The target is a GCN5-related N-acetyltransferase from Sulfobacillus acidophilus.

Target sequence: MVIREALASDRNALQSLYEELVSRNVLVTSTQIERFLKDDDNFLFVCDDSGLVLGTAQLGICMDAMFNNQPFAVVENVIVDSRHRRKGVGMRLLHHIETVCRARHCTKIMLVSGAERHGGHALFKRAGYVSDAMVGFKKYLGQSKGKGK

Starting minibinder sequence: DADFELRLTPDSFPGRRAYFVVSRGPKLAFLYVEGKNRAEILELLRRYVEELAERTGDRVTIRPFRPLD

This is the structural model for those sequences.
């Protein structure tokens, strides 16, 4: 089992995982995967078990204007293949993310999870994330071309 | 560049779980490997690093990494 950055050869596996995470309209491209690989502050991690991609998570490291050399991190798009749950894949991904963030001198890791995603909430809580320390706000910026805008 | 020729031996990591720092150009990345034995860990590492070097065209170097407890 390997926690590693995604490669262009992971495109099909990532497409399938993200289609399980969200309804449809997912489009994973080799070009976008290669952009993550070249970026110093954005990581697309996969859990690879004997050539099978069992899960993925996305990490972004952000500069902080208030504190010298104390970046913060954002985690998005965490999904484990539903056929391979209870193998510790989620915990391994989150533990790896924490290791990377500590080595990059991040002081906090933030994520927002949909209220209905109870399995994900249990995972994040086990990983030491707190859900009652602050209020999260999210605004969807939908396409503007719909109603003749 | 795929020329990363391992200076690591099975004795370079003490258990079934190992962390590595992967350097390619200015980017530092981390790799977690879990296997049944050191030989499997080394093979998983070799496979990934060879593919990474081929895909990026960068010279890739690897060192064992011990995360803080």
């Amino acid at each position: 089992m390997v926690i590693r950055e995604a490669l262009a050869s992971d495109r099909n596996a990532l497409q399938s995982l993200y289609e399980e995470l969200v309804s449809r309209n997912v489009l994973v491209t080799s070009t976008q995967i290669e952009r993550f690989l070249k970026d110093d502050d954005n990581f697309l991690f996969v859990c690879d078990d004997s050539g099978l991609v069992l899960g993925t998570a996305q990490l972004g490291i952000c500069m902080d204007a208030m504190f010298n050399n104390q970046p913060f991190a954002v985690v998005e798009n965490v999904i484990v293949d539903s056929r391979h749950r209870r193998k510790g894949v989620g915990m391994r991904l989150l533990h790896h993310i924490e290791t990377v963030c500590r080595a990059r001198h991040c002081t906090k890791i933030m994520l927002v999870s949909g209220a209905e995603r109870h399995g994900g909430h249990a995972l994040f809580k086990r990983a030491g994330y707190v859900s009652d320390a602050m209020v999260g706000f999210k605004k969807y910026l939908g396409q503007s071309k719909g109603k003749g805008k | 560049d795929a020329d990363f020729e391992l200076r690591l031996t099975p004795d370079s990591f003490p258990g079934r779980r190992a962390y590595f720092v992967v350097s390619r150009g200015p980017k530092l990345a981390f790799l977690y490997v879990e296997g049944k034995n050191r030989a499997e860990i080394l093979e998983l590492l070799r496979r990934y690093v060879e593919e990474l070097a081929e895909r990026t065209g960068d010279r890739v170097t690897i060192r064992p990494f011990r995360p803080l407890d």

All structures and effects on binding described here are computed predictions, not measurements.

Problem: The starting binder has no reliable placement on the target, so its contacts are unknown. What does Y19N/Y32W/Y48F do, changing tyrosines in its second strand, third strand and first helix?

Solution: It is predicted to impair binding. The placement stays uncertain, so contacts offer no explanation. The starting design is kept.

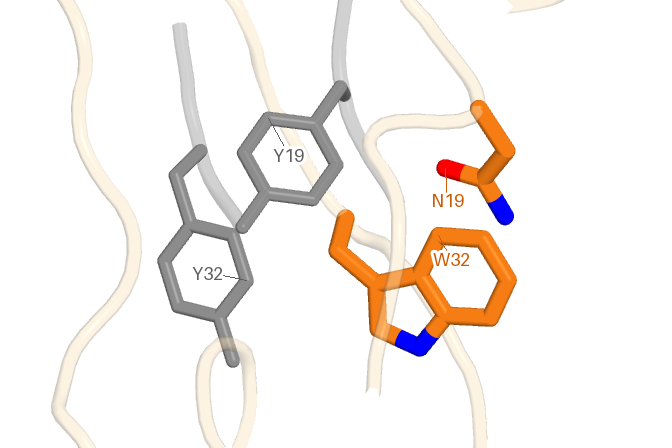
Y32W and Y19N, with the old binder overlaid on the new pose; in the close-ups, old side chains are gray, new ones orange and target residues, when near enough, blue. Each close-up shows one of several predicted models, with close polar atoms joined by dashes; the discussion ignores those that don't recur across predictions.

Problem: Still without known contacts, how does the starting design respond to R24H/K27S/R55Y, which removes positive charges from those same strands and helix?

Solution: Predicted binding is about the same. A placement emerges, with H24 against target L37, S27 at target K38 and Y55 against target A8, E34 and L37, but it brings no clear advantage. The starting design stays.

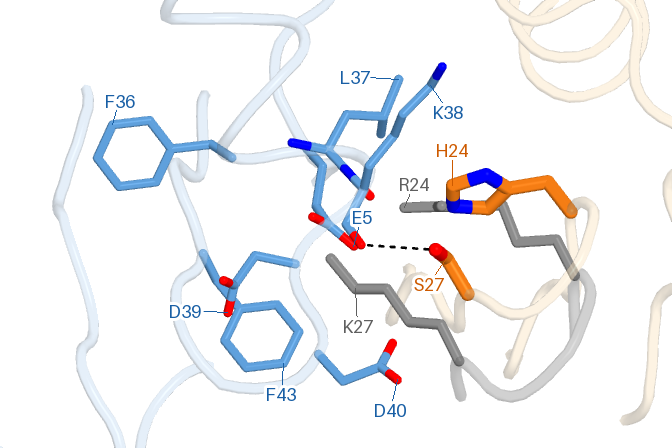
K27S and R24H with target E5, F36 through D40, and F43.

Problem: What about V21Y/P26T/L28R/A29T, spanning the unplaced binder's second strand, third strand and the loop between them?

Solution: Predicted binding is much stronger, and this becomes the best design so far. T26 hydrogen-bonds to target D40 and T29 rests against target F43. R28 only grazes the target, and Y21 makes no lasting contact. The threonines may help seat this hairpin, though no substitution is tested alone.

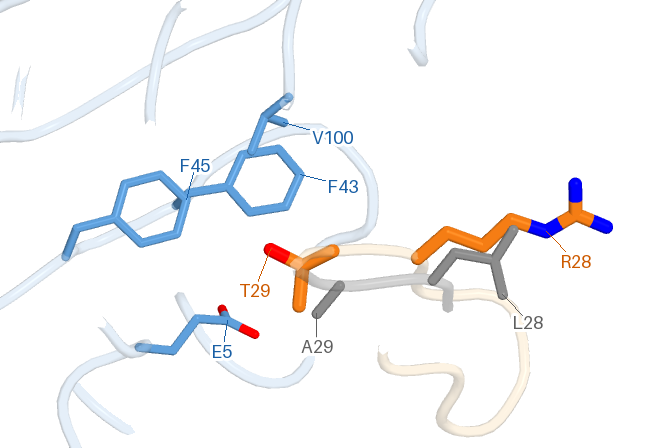
A29T and L28R with target E5, F43, F45 and V100.

Problem: Binder R24, in the second strand, now forms a salt bridge with target E5 and a hydrogen bond to the target's L37 backbone. V33, in the third, brushes target M1 and V2. What follows from R24E/V33N?

Solution: It is predicted to impair binding severely and is dropped. The binder no longer settles into a reliable position. Glutamate would likely repel target E5, and asparagine, which favors strands less than valine does, may add to the loss.

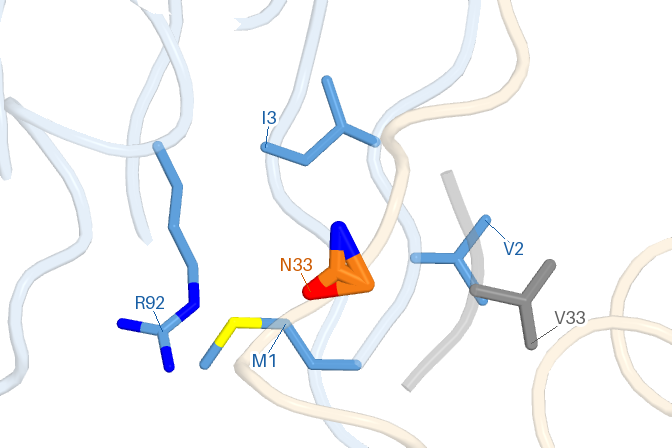
V33N, overlaid on the earlier pose, with target M1, V2, I3 and R92.

Problem: Binder V22 and I62, in the second and fourth strands, make no lasting contact with the target. What does V22I/I62V do?

Solution: It is predicted to improve binding and is carried forward. Neither new residue engages the target, so contacts do not explain the gain.

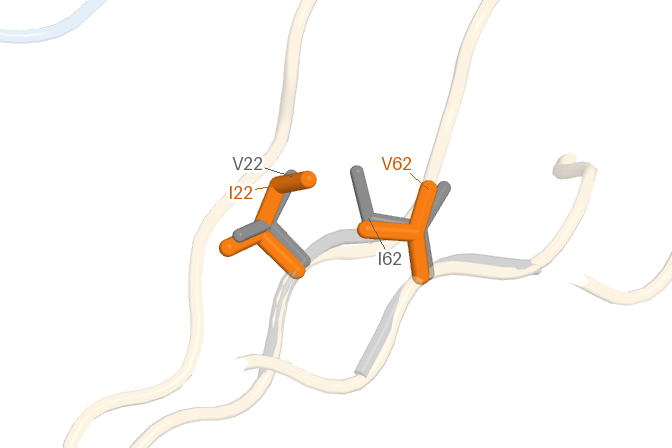
V22I and I62V, with no target residue near enough to draw.

Problem: Binder Y19 lightly touches target H95, H96 and T99. E51, in the first helix, lies against target L7 and hydrogen-bonds to target S9. How does Y19F/E51R fare?

Solution: Predicted binding is weaker, so it is set aside. F19 makes only glancing contact. R51 still meets L7 but loses the S9 bond and brings positive charge near target R4, a plausible source of repulsion. Binder T26 and K27 also lose hydrogen bonds to target D40.

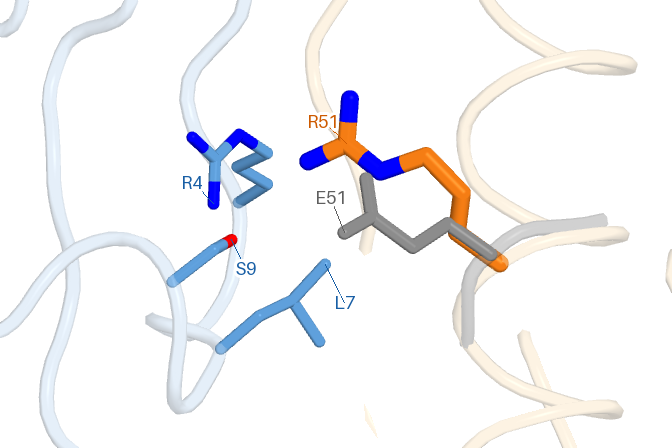
E51R with target R4, L7 and S9.

Problem: Binder E50, in the first helix, and T61, in the fourth strand, have no steady target partners. What is the effect of E50Q/T61I?

Solution: Predicted binding is stronger, and both substitutions join the best design so far. Again, no new contact accounts for it. Isoleucine suits strands and might steady the binder's own fold.

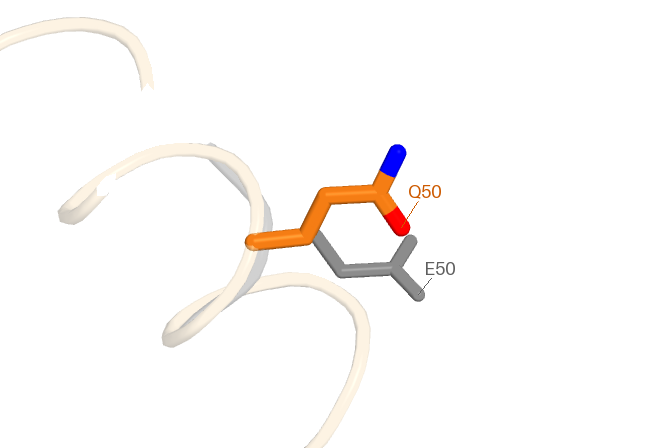
E50Q, with no target residue near enough to draw.

Problem: Binder Y48, in the first helix, lies against target R4 and L7 and hydrogen-bonds to the target's E5 backbone. Binder E51 contacts target L7 and S9. What happens with Y48V/E51Q?

Solution: Predicted binding is much weaker, and the design is discarded. V48 touches target V2 and R4 but loses L7 and the backbone bond, while Q51 keeps only L7. Valine probably lacks the reach, and certainly the hydroxyl, to do tyrosine's job, though both substitutions could contribute.

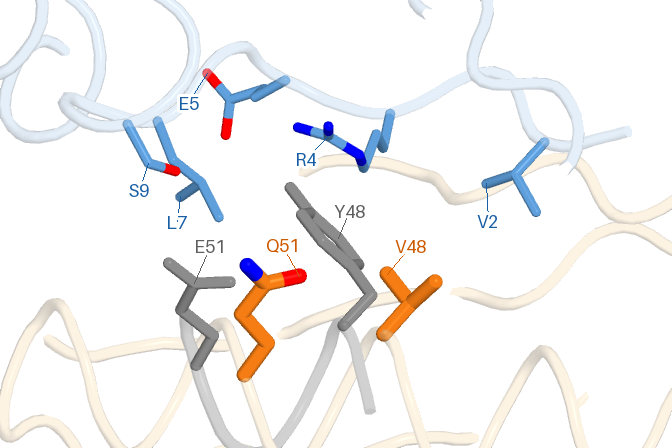
Y48V and E51Q with target V2, R4, E5, L7 and S9.

Problem: In the binder's third strand, T29 meets target F43, and L31 meets target V2 and R4. F30 lies against target T99, V100 and A103, with a backbone hydrogen bond to target H96. What does T29Y/F30Y/L31A do?

Solution: It is predicted to impair binding greatly and is not kept. Y29 moves to target L37, Y30 turns toward target E5, F43 and V100, and A31 makes only faint contact. Binder R24 loses its salt bridge. The altered pattern of side-chain sizes seems to disturb how the whole strand sits.

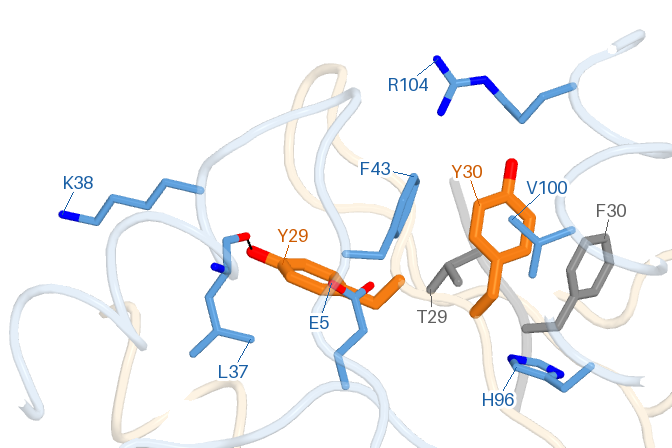
F30Y and T29Y with target E5, L37, K38, F43, H96, V100 and R104.

Problem: Binder D1, at the chain's start, has no steady contact. E51 meets target L7 and S9, and R55, in the same helix, skims target L7, A8 and S9. How does D1G/E51Q/R55A compare?

Solution: It is predicted to improve binding and becomes the best design so far. Q51 keeps L7 without the S9 bond, and A55 just brushes L7, so added contacts are not the reason. Since E51Q is tolerated here, Y48V is the likelier cause of the loss with Y48V/E51Q.

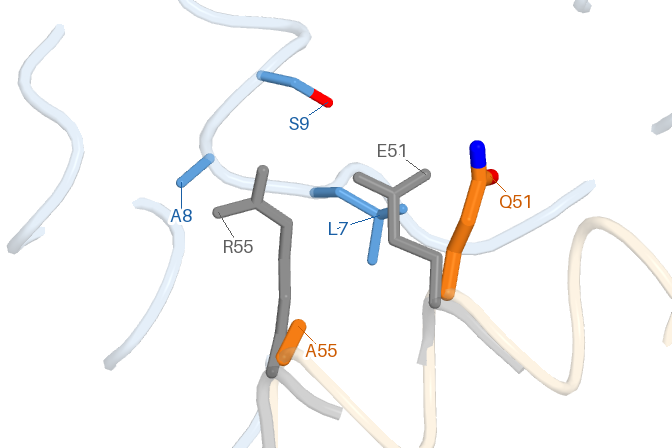
E51Q and R55A with target L7, A8 and S9.

Problem: Binder D3, in the first strand, and L8, in a loop, do not engage the target, while F30 covers target T99, V100 and A103. What comes of D3S/L8A/F30V?

Solution: Predicted binding is weaker, and the substitutions are dropped. V30 keeps the backbone bond to target H96 but no longer reaches A103, and binder Y19 loses a hydrogen bond to target H95. The smaller side chain may cover this helix less well.

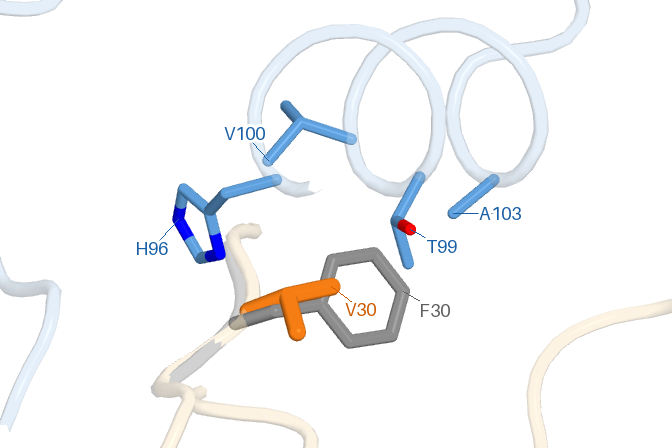
F30V with target H96, T99, V100 and A103.

Problem: Binder L44, in the first helix, rests against target V2. With F30 again starting on target T99, V100 and A103, what does F30V/L44H do?

Solution: This design is predicted to impair binding and is set aside. V30 contacts H96 and T99 but misses V100 and A103. H44 still meets V2, though its polar ring may suit that valine less than leucine does.

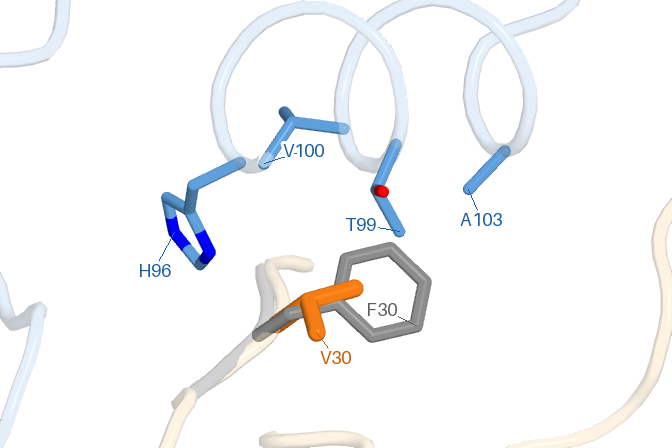
F30V with target H96, T99, V100 and A103.

Problem: Binder F4, in the first strand, and R7, in a loop, lack steady contacts. What if they change along with F30, on its target helix, in F4V/R7K/F30V?

Solution: Predicted binding is essentially unchanged, and the best design so far stands. V30 holds T99 and V100, while binder F65 picks up target A103. Valine can thus be tolerated, perhaps when a neighbor covers the gap, and the earlier losses cannot be assigned to F30V alone.

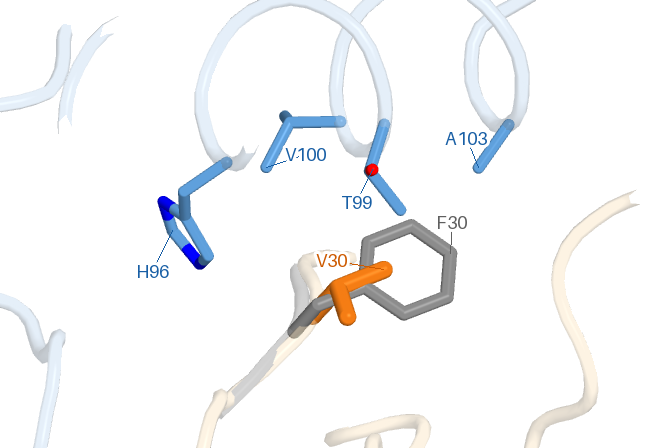
F30V with target H96, T99, V100 and A103.

Problem: Binder R24 and K27 both form salt bridges with target E5. K27, in the third strand, also hydrogen-bonds to the backbone of target F36, D39 and N42, and binder L44 meets target V2. What does R24P/K27R/L44S do?

Solution: Predicted binding is far weaker, so it is discarded. P24 leaves the target and S44 hardly reaches V2. R27 pairs with target E5 and D40 but loses the F36 and N42 bonds. Arginine's broad tip may fit this site poorly, and proline may distort the strand.

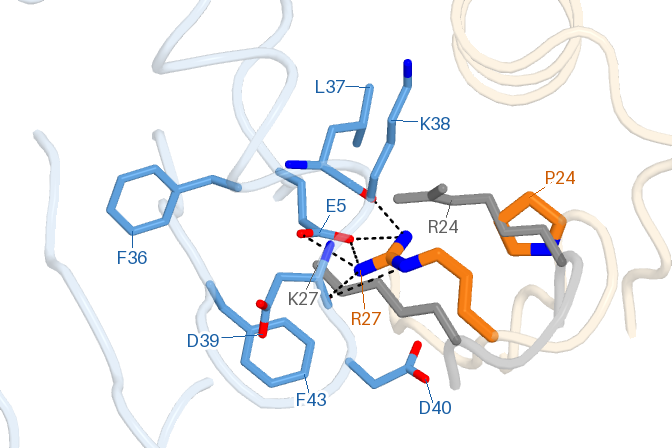
K27R and R24P with target E5, F36 through D40, and F43.

Problem: What happens when binder R24 and K27, the partners of target E5, become neutral hydrogen-bonding residues in R24Y/K27N?

Solution: The pair is predicted to impair binding and is not kept. Y24 retains contact with target L37, and N27 bonds to target K38 and D40, but both salt bridges vanish. Neutral groups seem to be incomplete replacements near this acidic patch.

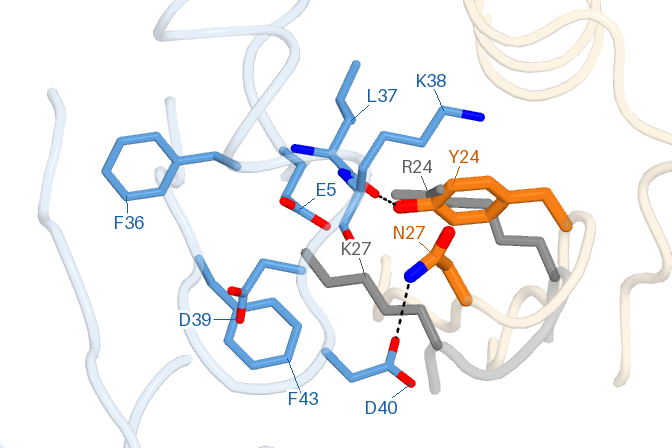
K27N and R24Y with target E5, F36 through D40, and F43.

Problem: Binder K27 reaches target E5 and the nearby loop backbone, while L52, in the first helix, grazes target L7 and L37. How does K27A/L52A fare?

Solution: Predicted binding is much weaker, and the design is dropped. A27 keeps only its backbone bond to target D40, and A52 just skims L7. Losing lysine's polar network is the likely main cost, although L52 may also support the fold.

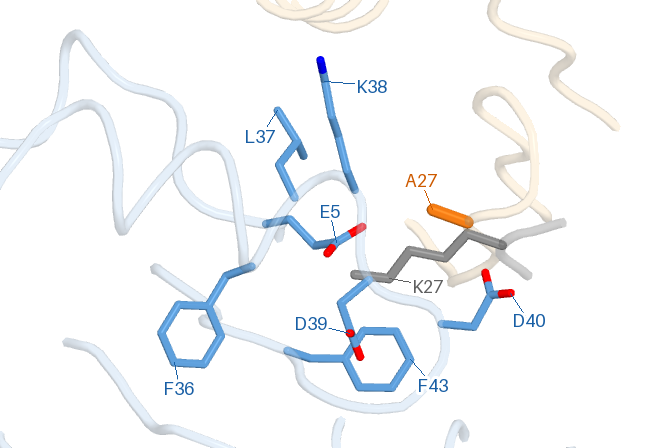
K27A with target E5, F36 through D40, and F43.

Problem: Binder F30 covers target T99, V100 and A103, and L31 lies against target V2 and R4. What is the result of F30Y/L31K?

Solution: It is predicted to impair binding severely and is discarded. No dependable placement remains. Tyrosine's hydroxyl may suit the largely nonpolar patch poorly, and lysine may be repelled by target R4.

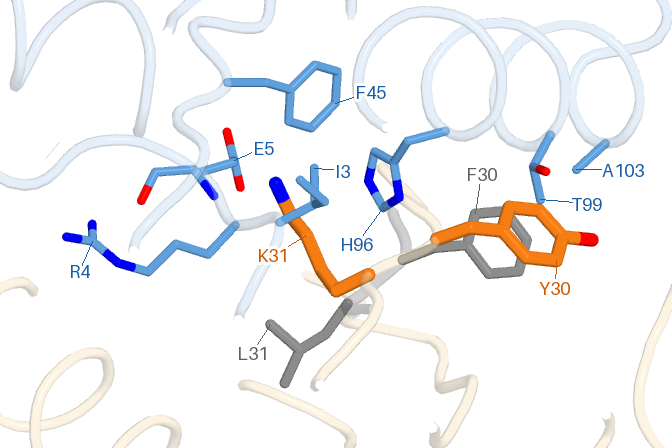
L31K and F30Y, overlaid on the earlier pose, with target I3, R4, E5, F45, H96, T99 and A103.

Problem: Beside binder K27, with its bonds to target E5 and the loop backbone, R28 lightly touches target F43 and R104. What does K27L/R28H do?

Solution: Predicted binding is far weaker, so it is not kept. The binder shifts, leaving L27 against target K38 and H28 with a backbone bond to target D40. Leucine has no charged tip for lysine's polar partners, which probably loosens the hairpin's hold.

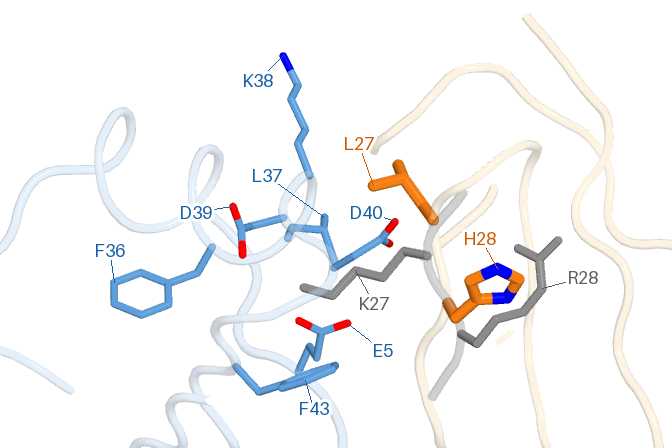
K27L and R28H with target E5, F36 through D40, and F43.

The best design overall combines V21Y/P26T/L28R/A29T, V22I/I62V, E50Q/T61I and D1G/E51Q/R55A. Its modelled interface is confident, and its predicted binding is much stronger than the starting design's.

Final sequence: GADFELRLTPDSFPGRRAYFYISRGTKRTFLYVEGKNRAEILELLRRYVQQLAEATGDRVIVRPFRPLD

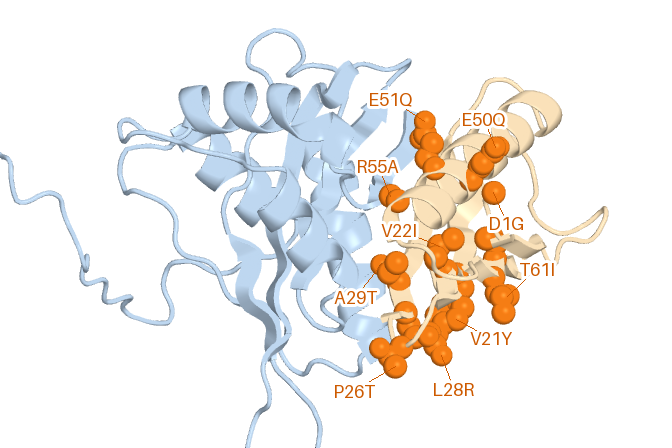
The final complex, with the target pale blue, the binder pale orange and side chains that differ from the start as orange spheres.

The predictions favor a binder whose third strand pairs with the target's first, through backbone bonds from binder Y32 to target I3 and from binder E34 to target M1. Binder E34 also forms a salt bridge with target R92. Around target E5 and the F36 to F43 region, they favor arginine at binder position 24, lysine at 27 and threonines at 26 and 29.

Elsewhere, the favored side chains are nonpolar at binder position 30, preferably phenylalanine, against target T99, V100 and A103; leucines at 31 and 44 against target V2; and tyrosine at 48, spanning target R4, E5 and L7. Binder Y19 adds a hydrogen bond to target H95, and neutral glutamine suffices at 51.

Although these substitutions are only tested in groups, the predictions argue against negative charge near target E5, positive charge near target R4, replacing binder K27, putting tyrosine at binder position 30, and shrinking binder L31 or Y48.